# Helical minibinder variants against a bacterial HPt domain

A histidine on one of the target's helices was the most distinctive residue of the site, lying beside a hydrophobic patch bordered by arginines and a lysine. The target was a bacterial HPt domain-containing protein, and the binder was an 81-residue minibinder. All structures here were computed, and every gain, loss or lack of change was an estimate from computation, not a measurement.

Target sequence: MNLKDALELAGVDYEMTLNRFSNNAMLLERFVKKFPNDKTFEELDAAVGDKRYGDVERSAHTLKGIAANLGFQYLSDLSAEVVNLVRSDHYDKDNIGIAFSRVAEEYEKVVSCVNRLD

Starting binder sequence: MSNREEAEEAARELRERLKELGRPELGDAIYKMFMDMIEGERATFKNPEEAENDPFYAWLPEMIPDALELLEENVKKEDAQ

Structure prediction before any mutation:
């Protein structure tokens, strides 16, 4: 599957994202292909499981930033929800777990789409 | 040096390297791309000091050398034609 089709399958606005990468599709593809190997999601998952909420905030905020720059906007928005919940005065471990499960589901979809690249 | 400062230095080095390879306009464009990412991430913090060691800026320094390697290889292929 070519870059445009794989990214659009993942829900990416391809033209806007390519423009962010100076219209350099080769560079965009390199960044996208490295995303499944980035440790941020793995660290977030571990921090949620261990109830290390400072690390949850940090890892979710990083995932939000990385995802946004690669055009994975829904993944970025879901990650931002985790950040907001951990920062709130009224956070509940069940609410954080539910928000994280949505991140995990979208992350798996994104990685599946990226892995279809030639 | 903070993670942000390291990312900015890596972006400047990338620009200089592409200039040395005869691609100053490419160097400027990719530099601007990375600086836009750096400033965009910084803008998500209420307090700029909180951004200085954000792990996002550790991600960029890992990506910048890989990007340079890719771009250098492409320039060398173009020059060999």
């Amino acid at each position: 599957m070519n870059l445009k089709d794989a990214l659009e399958l993942a829900g990416v606005d391809y033209e806007m994202t390519l423009n962010r990468f100076s219209n350099n599709a080769m560079l965009l593809e390199r960044f996208v292909k490295k995303f499944p190997n980035d440790k941020t999601f793995e660290e977030l998952d571990a921090a949620v499981g261990d109830k290390r909420y400072g690390d949850v905030e940090r890892s979710a905020h990083t995932l939000k930033g990385i995802a946004a720059n690669l055009g994975f906007q829904y993944l970025s928005d879901l990650s931002a929800e985790v950040v907001n919940l951990v920062r709130s005065d009224h956070y509940d471990k069940d609410n954080i777990g539910i928000a994280f499960s949505r991140v995990a589901e979208e992350y798996e979809k994104v990685v599946s789409c990226v892995n279809r690249l030639d | 040096m903070s993670n942000r400062e390291e990312a900015e230095e890596a972006a400047r080095e990338l620009r200089e390297r592409l200039k040395e390879l005869g691609r100053p306009e490419l160097g400027d464009a990719i530099y601007k791309m990375f600086m836009d990412m750096i400033e965009g991430e910084r803008a998500t913090f209420k307090n700029p000091e909180e951004a200085e060691n954000d792990p996002f800026y550790a991600w960029l320094p890992e990506m910048i050398p890989d990007a340079l390697e890719l771009l250098e290889e492409n320039v060398k292929k173009e020059d060999a034609q």

In the starting model, the binder's helix 2 ran across target Leu27, Phe21 and Asn69 towards His61. Its helix 4 stretched from target Thr62, over Ile66 and Phe31, to Arg30 and Met26. Each variant was built on and compared with the template, meaning the best design up to that point. All replacements were in the binder.

## The hydrophobic patch and the Met26 edge

The first variant changed aspartate 54 to glutamate, tryptophan 59 to methionine and leucine 71 to methionine, and the modelled interaction got much weaker. Binder Trp59 had spanned target Phe31, Ile66 and Leu70, whereas methionine reached only Phe31. Binder Glu54 kept the hydrogen bond to target Thr62, and Met71 met target Leu27. Losing the broad indole ring was a plausible cause, though it was not tested alone.

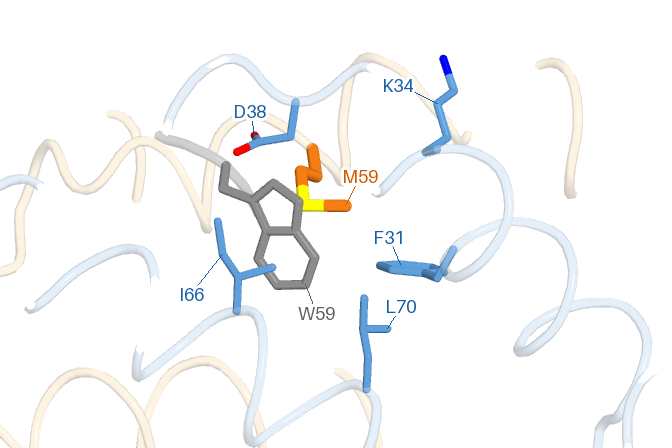
Tryptophan 59 to methionine near target Phe31, Ile66 and Leu70, with the old side chain gray, the new one orange and target residues blue. Here and below, any dashes link polar atoms that lie close in one sampled model; the text goes by what most predictions agree on, which may be fewer bonds.

Changing leucine 71 to aspartate was expected to reduce affinity sharply. The leucine had only grazed target Asn24 and Met26, and the aspartate made no lasting contact. The distant hydrogen bond from binder Glu41 to target His61 also disappeared. So little direct contact hardly explained the drop; the leucine may have helped hold the binder's own helices together.

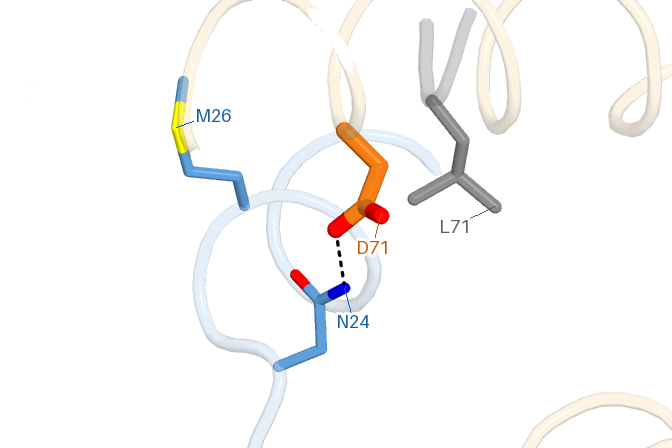
Leucine 71 to aspartate beside target Asn24 and Met26.

With methionine 33 to tryptophan, aspartate 54 to serine and methionine 63 to tyrosine, the modelled interaction became far weaker. In the template, binder Met33 lay against target Phe21 and Leu27, Met63 lay against target Phe31 and Lys34, and Asp54 bonded to target Thr62. The variant could not be placed reliably, so its contacts were unknown. Large rings may have crowded spaces that suited flexible methionines.

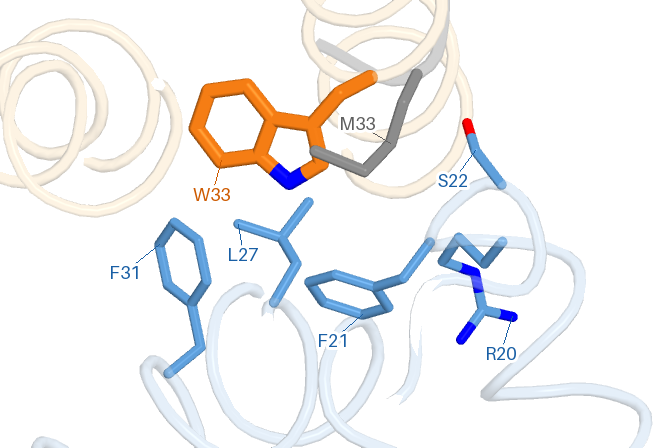
Methionine 33 to tryptophan among target Phe21, Leu27 and Phe31.

Replacing asparagine 74 with glutamine left predicted affinity about the same. Both amides rested on target Met26, suggesting that this edge had room for the extra length but offered nothing in return. The starting design remained the template.

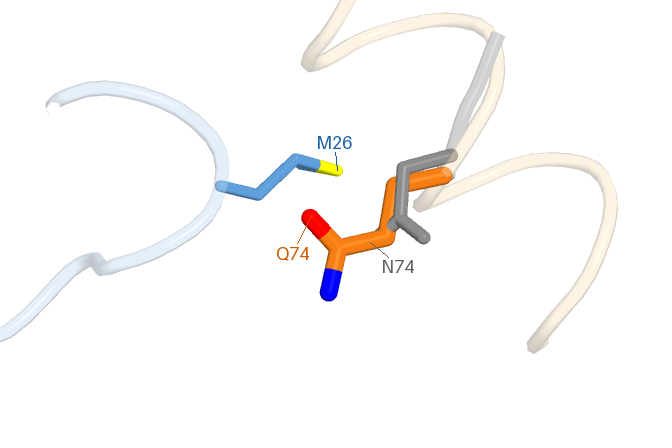
Asparagine 74 to glutamine next to target Met26.

## Thr62 and the rim of the site

The modelled interaction got stronger when proline 55 was changed to glycine, and this variant became the template. The proline had sat against target Thr62, which the glycine only brushed. Binder Asp66 gained contact with target Lys34, but hydrogen bonds from binder Ala29, Glu41 and Asp54 to target Ser22, His61 and Thr62, respectively, were lost. The contacts did not account for the gain. A more flexible start to helix 4 may have let it settle better.

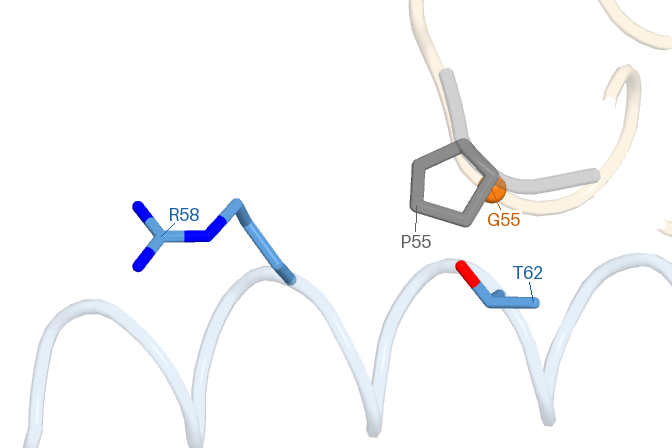
Proline 55 to glycine near target Arg58 and Thr62.

Exchanging leucine 70 for tyrosine was expected to reduce affinity. Both side chains lay against target Met26 and Arg30, so the larger ring found no new partner. The contacts gave no clear cause, although leucine's compact, branched shape may have fitted this surface better.

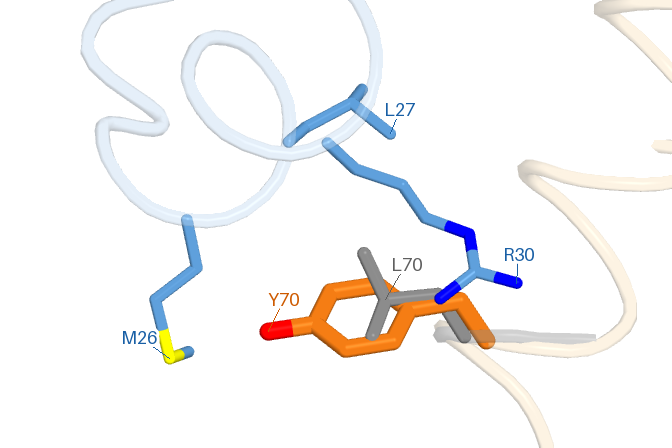
Leucine 70 to tyrosine beside target Met26, Leu27 and Arg30.

Alanine 29 to aspartate made no appreciable difference to the modelled interaction and was not retained. Either residue only skimmed target Ser22. The added charge was probably tolerated because it could stay in solvent at the rim.

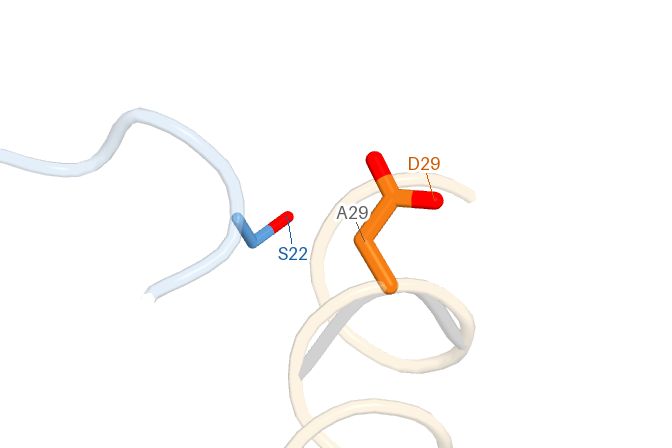
Alanine 29 to aspartate next to target Ser22.

A variant combining glutamate 41 to lysine, phenylalanine 45 to glycine and leucine 70 to phenylalanine was expected to reduce affinity greatly. Glycine removed the ring that had rested on target His61 and only came near target Arg87. Binder Lys41 leaned on target Gly65, and Phe70 added target Leu27 to its partners. Meanwhile binder Trp59 lost target Leu70, and binder Asn74 lost target Met26. Uncovering the histidine may have been costly, but the effects could not be separated.

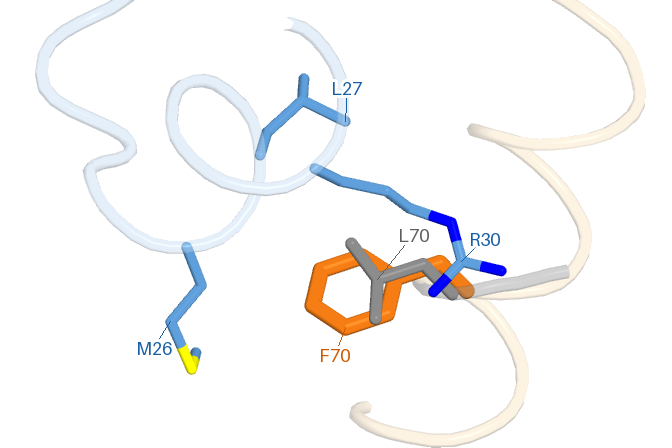
Leucine 70 to phenylalanine beside target Met26, Leu27 and Arg30.

## The central face and Arg30

Phenylalanine 34 to tyrosine, methionine 37 to serine and phenylalanine 56 to glutamine together made the modelled interaction much weaker. Binder Phe34 had met target Phe31, Met37 had met target Phe21, and Phe56 had covered target Gly65, Ile66 and Asn69. No dependable binding arrangement emerged for the variant. Each replacement added polarity where nonpolar surfaces had met, which probably undermined the centre of the interface.

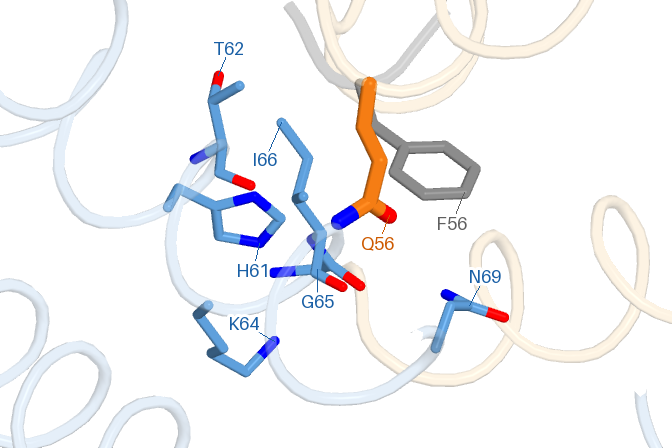
Phenylalanine 56 to glutamine near target Gly65, Ile66 and Asn69, with the variant laid onto the earlier design's pose.

Predicted affinity fell with aspartate 66 to asparagine, alanine 67 to serine and leucine 70 to phenylalanine. The salt bridge from binder Asp66 to target Arg30 became a hydrogen bond from a neutral amide, while contact with target Lys34 persisted. Binder Ser67, like the alanine, scarcely reached target Leu27 and Phe31. Binder Phe70 again added target Leu27, and Asn74 again lost target Met26. Either the missing charge beside a basic patch or the added ring could have contributed.

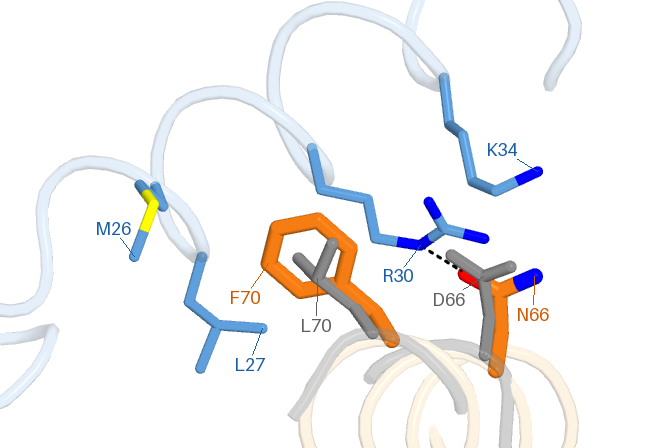
Leucine 70 to phenylalanine and aspartate 66 to asparagine, with target Met26, Leu27, Arg30 and Lys34.

The modelled interaction was essentially unchanged by glutamate 69 to glutamine, and the template stayed as it was. Neither residue engaged the target consistently, so this charge appeared dispensable despite the nearby target Arg30.

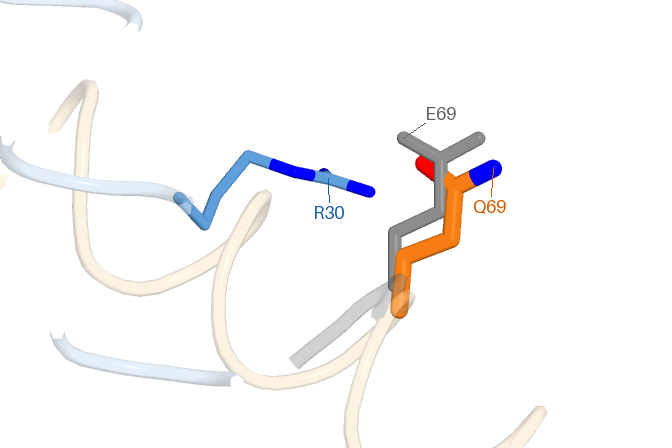
Glutamate 69 to glutamine near target Arg30.

## His61 and the contacts around it

Glycine 27 to alanine, glutamate 41 to tyrosine and methionine 63 to glutamine were together expected to enhance affinity, and all were carried into the new template. Binder Glu41 had been only loosely in touch with target His61 and Gly65. Tyr41 lay against both and hydrogen-bonded to the histidine, including its backbone. Tyrosine suited such a spot, since a glycine leaves room for a ring and the hydroxyl can reach polar groups.

Binder Gln63 kept target Phe31 but gave up Lys34, whose hydrogen bond with binder Glu62 was new and involved the backbone. The bonds from binder Ala29 to target Ser22 and from binder Asp54 to target Thr62 returned. Binder Ala27 stayed clear of the target, though alanine generally stabilizes a helix more than glycine does. Tyr41 made the most visible change, but no variant isolated its contribution.

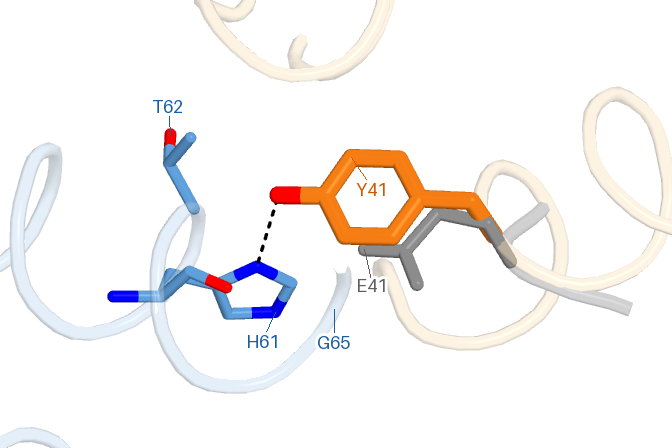
Glutamate 41 to tyrosine beside target His61, Thr62 and Gly65.

Changing methionine 33 to leucine, glutamine 63 back to methionine and aspartate 79 to asparagine weakened the modelled interaction. Binder Leu33 kept target Phe21 but traded Leu27 for Arg20. Binder Met63 regained target Lys34, and position 79 remained away from the target. The backbone hydrogen bonds with target Ser22, His61 and Lys34 all vanished, suggesting a small shift of the binder that no single replacement could be blamed for.

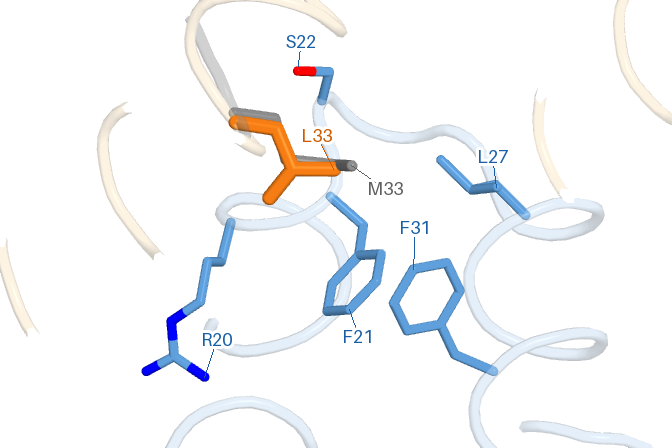
Methionine 33 to leucine among target Arg20, Phe21 and Leu27.

A large drop in affinity was predicted for aspartate 54 to tryptophan. The hydrogen bond to target Thr62 gave way to ring contacts with target Glu57, Arg58 and His61. Binder Tyr41 lost its bond to the His61 backbone, and binder Phe56 lost target Asn69. An earlier template had improved while losing the Thr62 bond, so the likelier problem here was a bulky ring displacing its neighbours.

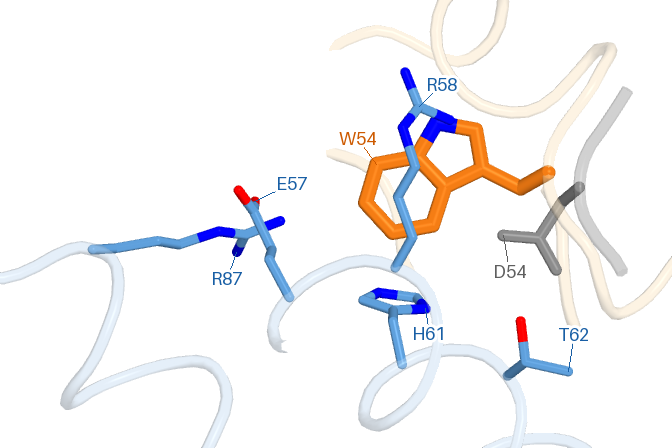
Aspartate 54 to tryptophan near target Glu57, Arg58, His61 and Thr62.

The modelled interaction got far weaker with methionine 37 to serine, threonine 44 to tyrosine and leucine 70 to methionine. Binder Met37 had bridged target Arg20, Phe21 and Asn69, whereas serine hardly reached Asn69. Binder Tyr44 lost the threonine's faint contact with target His61, Met70 added target Leu27, and Asp54 moved its hydrogen bond from target Thr62 to His61. A gap at position 37 was a reasonable suspect, as both variants with serine there fared badly, though each carried other replacements.

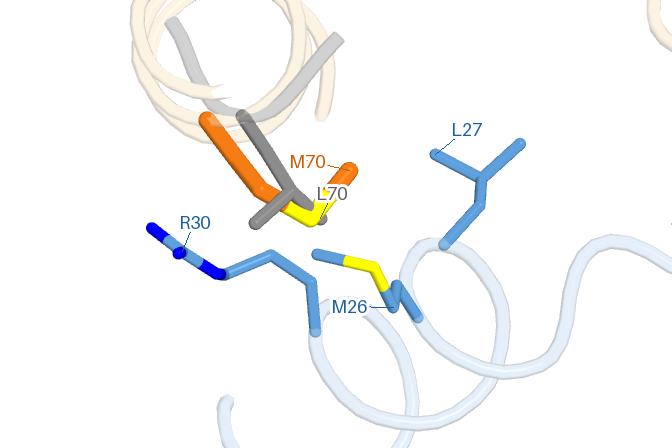
Leucine 70 to methionine beside target Met26, Leu27 and Arg30.

Threonine 44 to valine, phenylalanine 45 to leucine and leucine 71 to arginine were expected to reduce affinity severely. Binder Phe45 had rested on target His61, with Thr44 just alongside, and Leu71 had lain at the fringe by target Asn24 and Met26. The variant's position on the target was too uncertain to read new contacts. Removing the ring from the histidine, or putting a charge at position 71, may have been responsible.

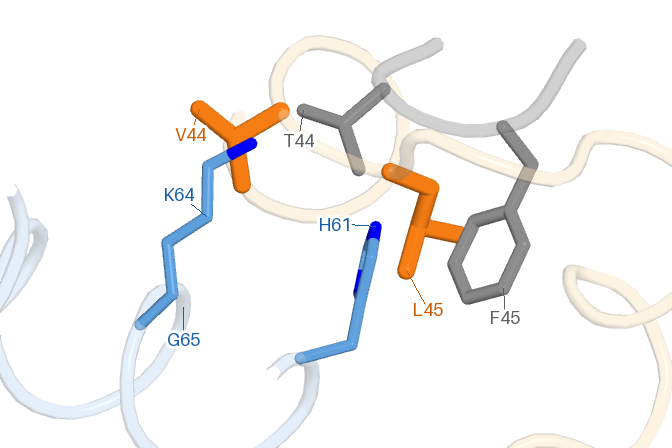
Phenylalanine 45 to leucine and threonine 44 to valine near target His61, Lys64 and Gly65, with the variant laid onto the earlier design's pose.

## The complete interface

The best design carried glycine 27 to alanine, glutamate 41 to tyrosine, proline 55 to glycine and methionine 63 to glutamine. Its modelled interaction was much stronger than that of the starting design, and its interface was predicted with confidence.

Final binder sequence: MSNREEAEEAARELRERLKELGRPELADAIYKMFMDMIEGYRATFKNPEEAENDGFYAWLPEQIPDALELLEENVKKEDAQ

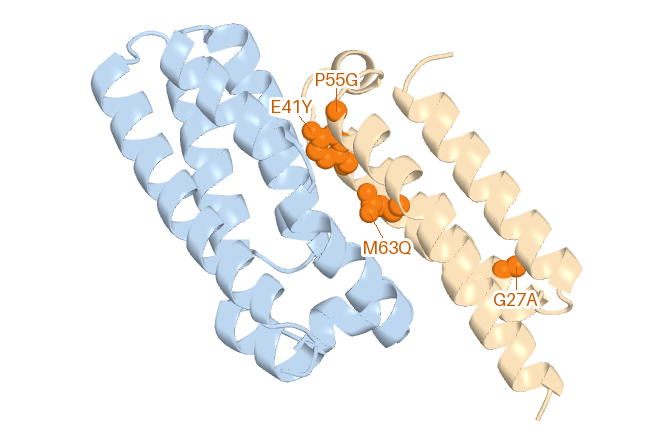
The final complex, with the target pale blue, the binder pale orange and side chains that differ from the start as orange spheres.

The predictions favored a nonpolar centre, with binder Met33 and Met37 over target Phe21, and binder Phe34, Phe56 and Trp59 across the surface formed by target Phe31, Gly65, Ile66 and Leu70. At target His61 they favored the rings of binder Tyr41 and Phe45, with a small, polar Asp54 nearby and glycine at 55. Along the basic edge they favored an acidic binder Asp66, which formed a salt bridge with target Lys34 in the final model, and leucines at 70 and 71. Much of this rested on combined replacements and on contacts in the models.

The clearest things to avoid, each predicted from a single replacement, were tryptophan at binder position 54, tyrosine at 70 and aspartate at 71. Shrinking the central side chains or making them polar also appeared unfavorable. Binder positions 29, 69 and 74 tolerated the replacements tried, with no predicted gain.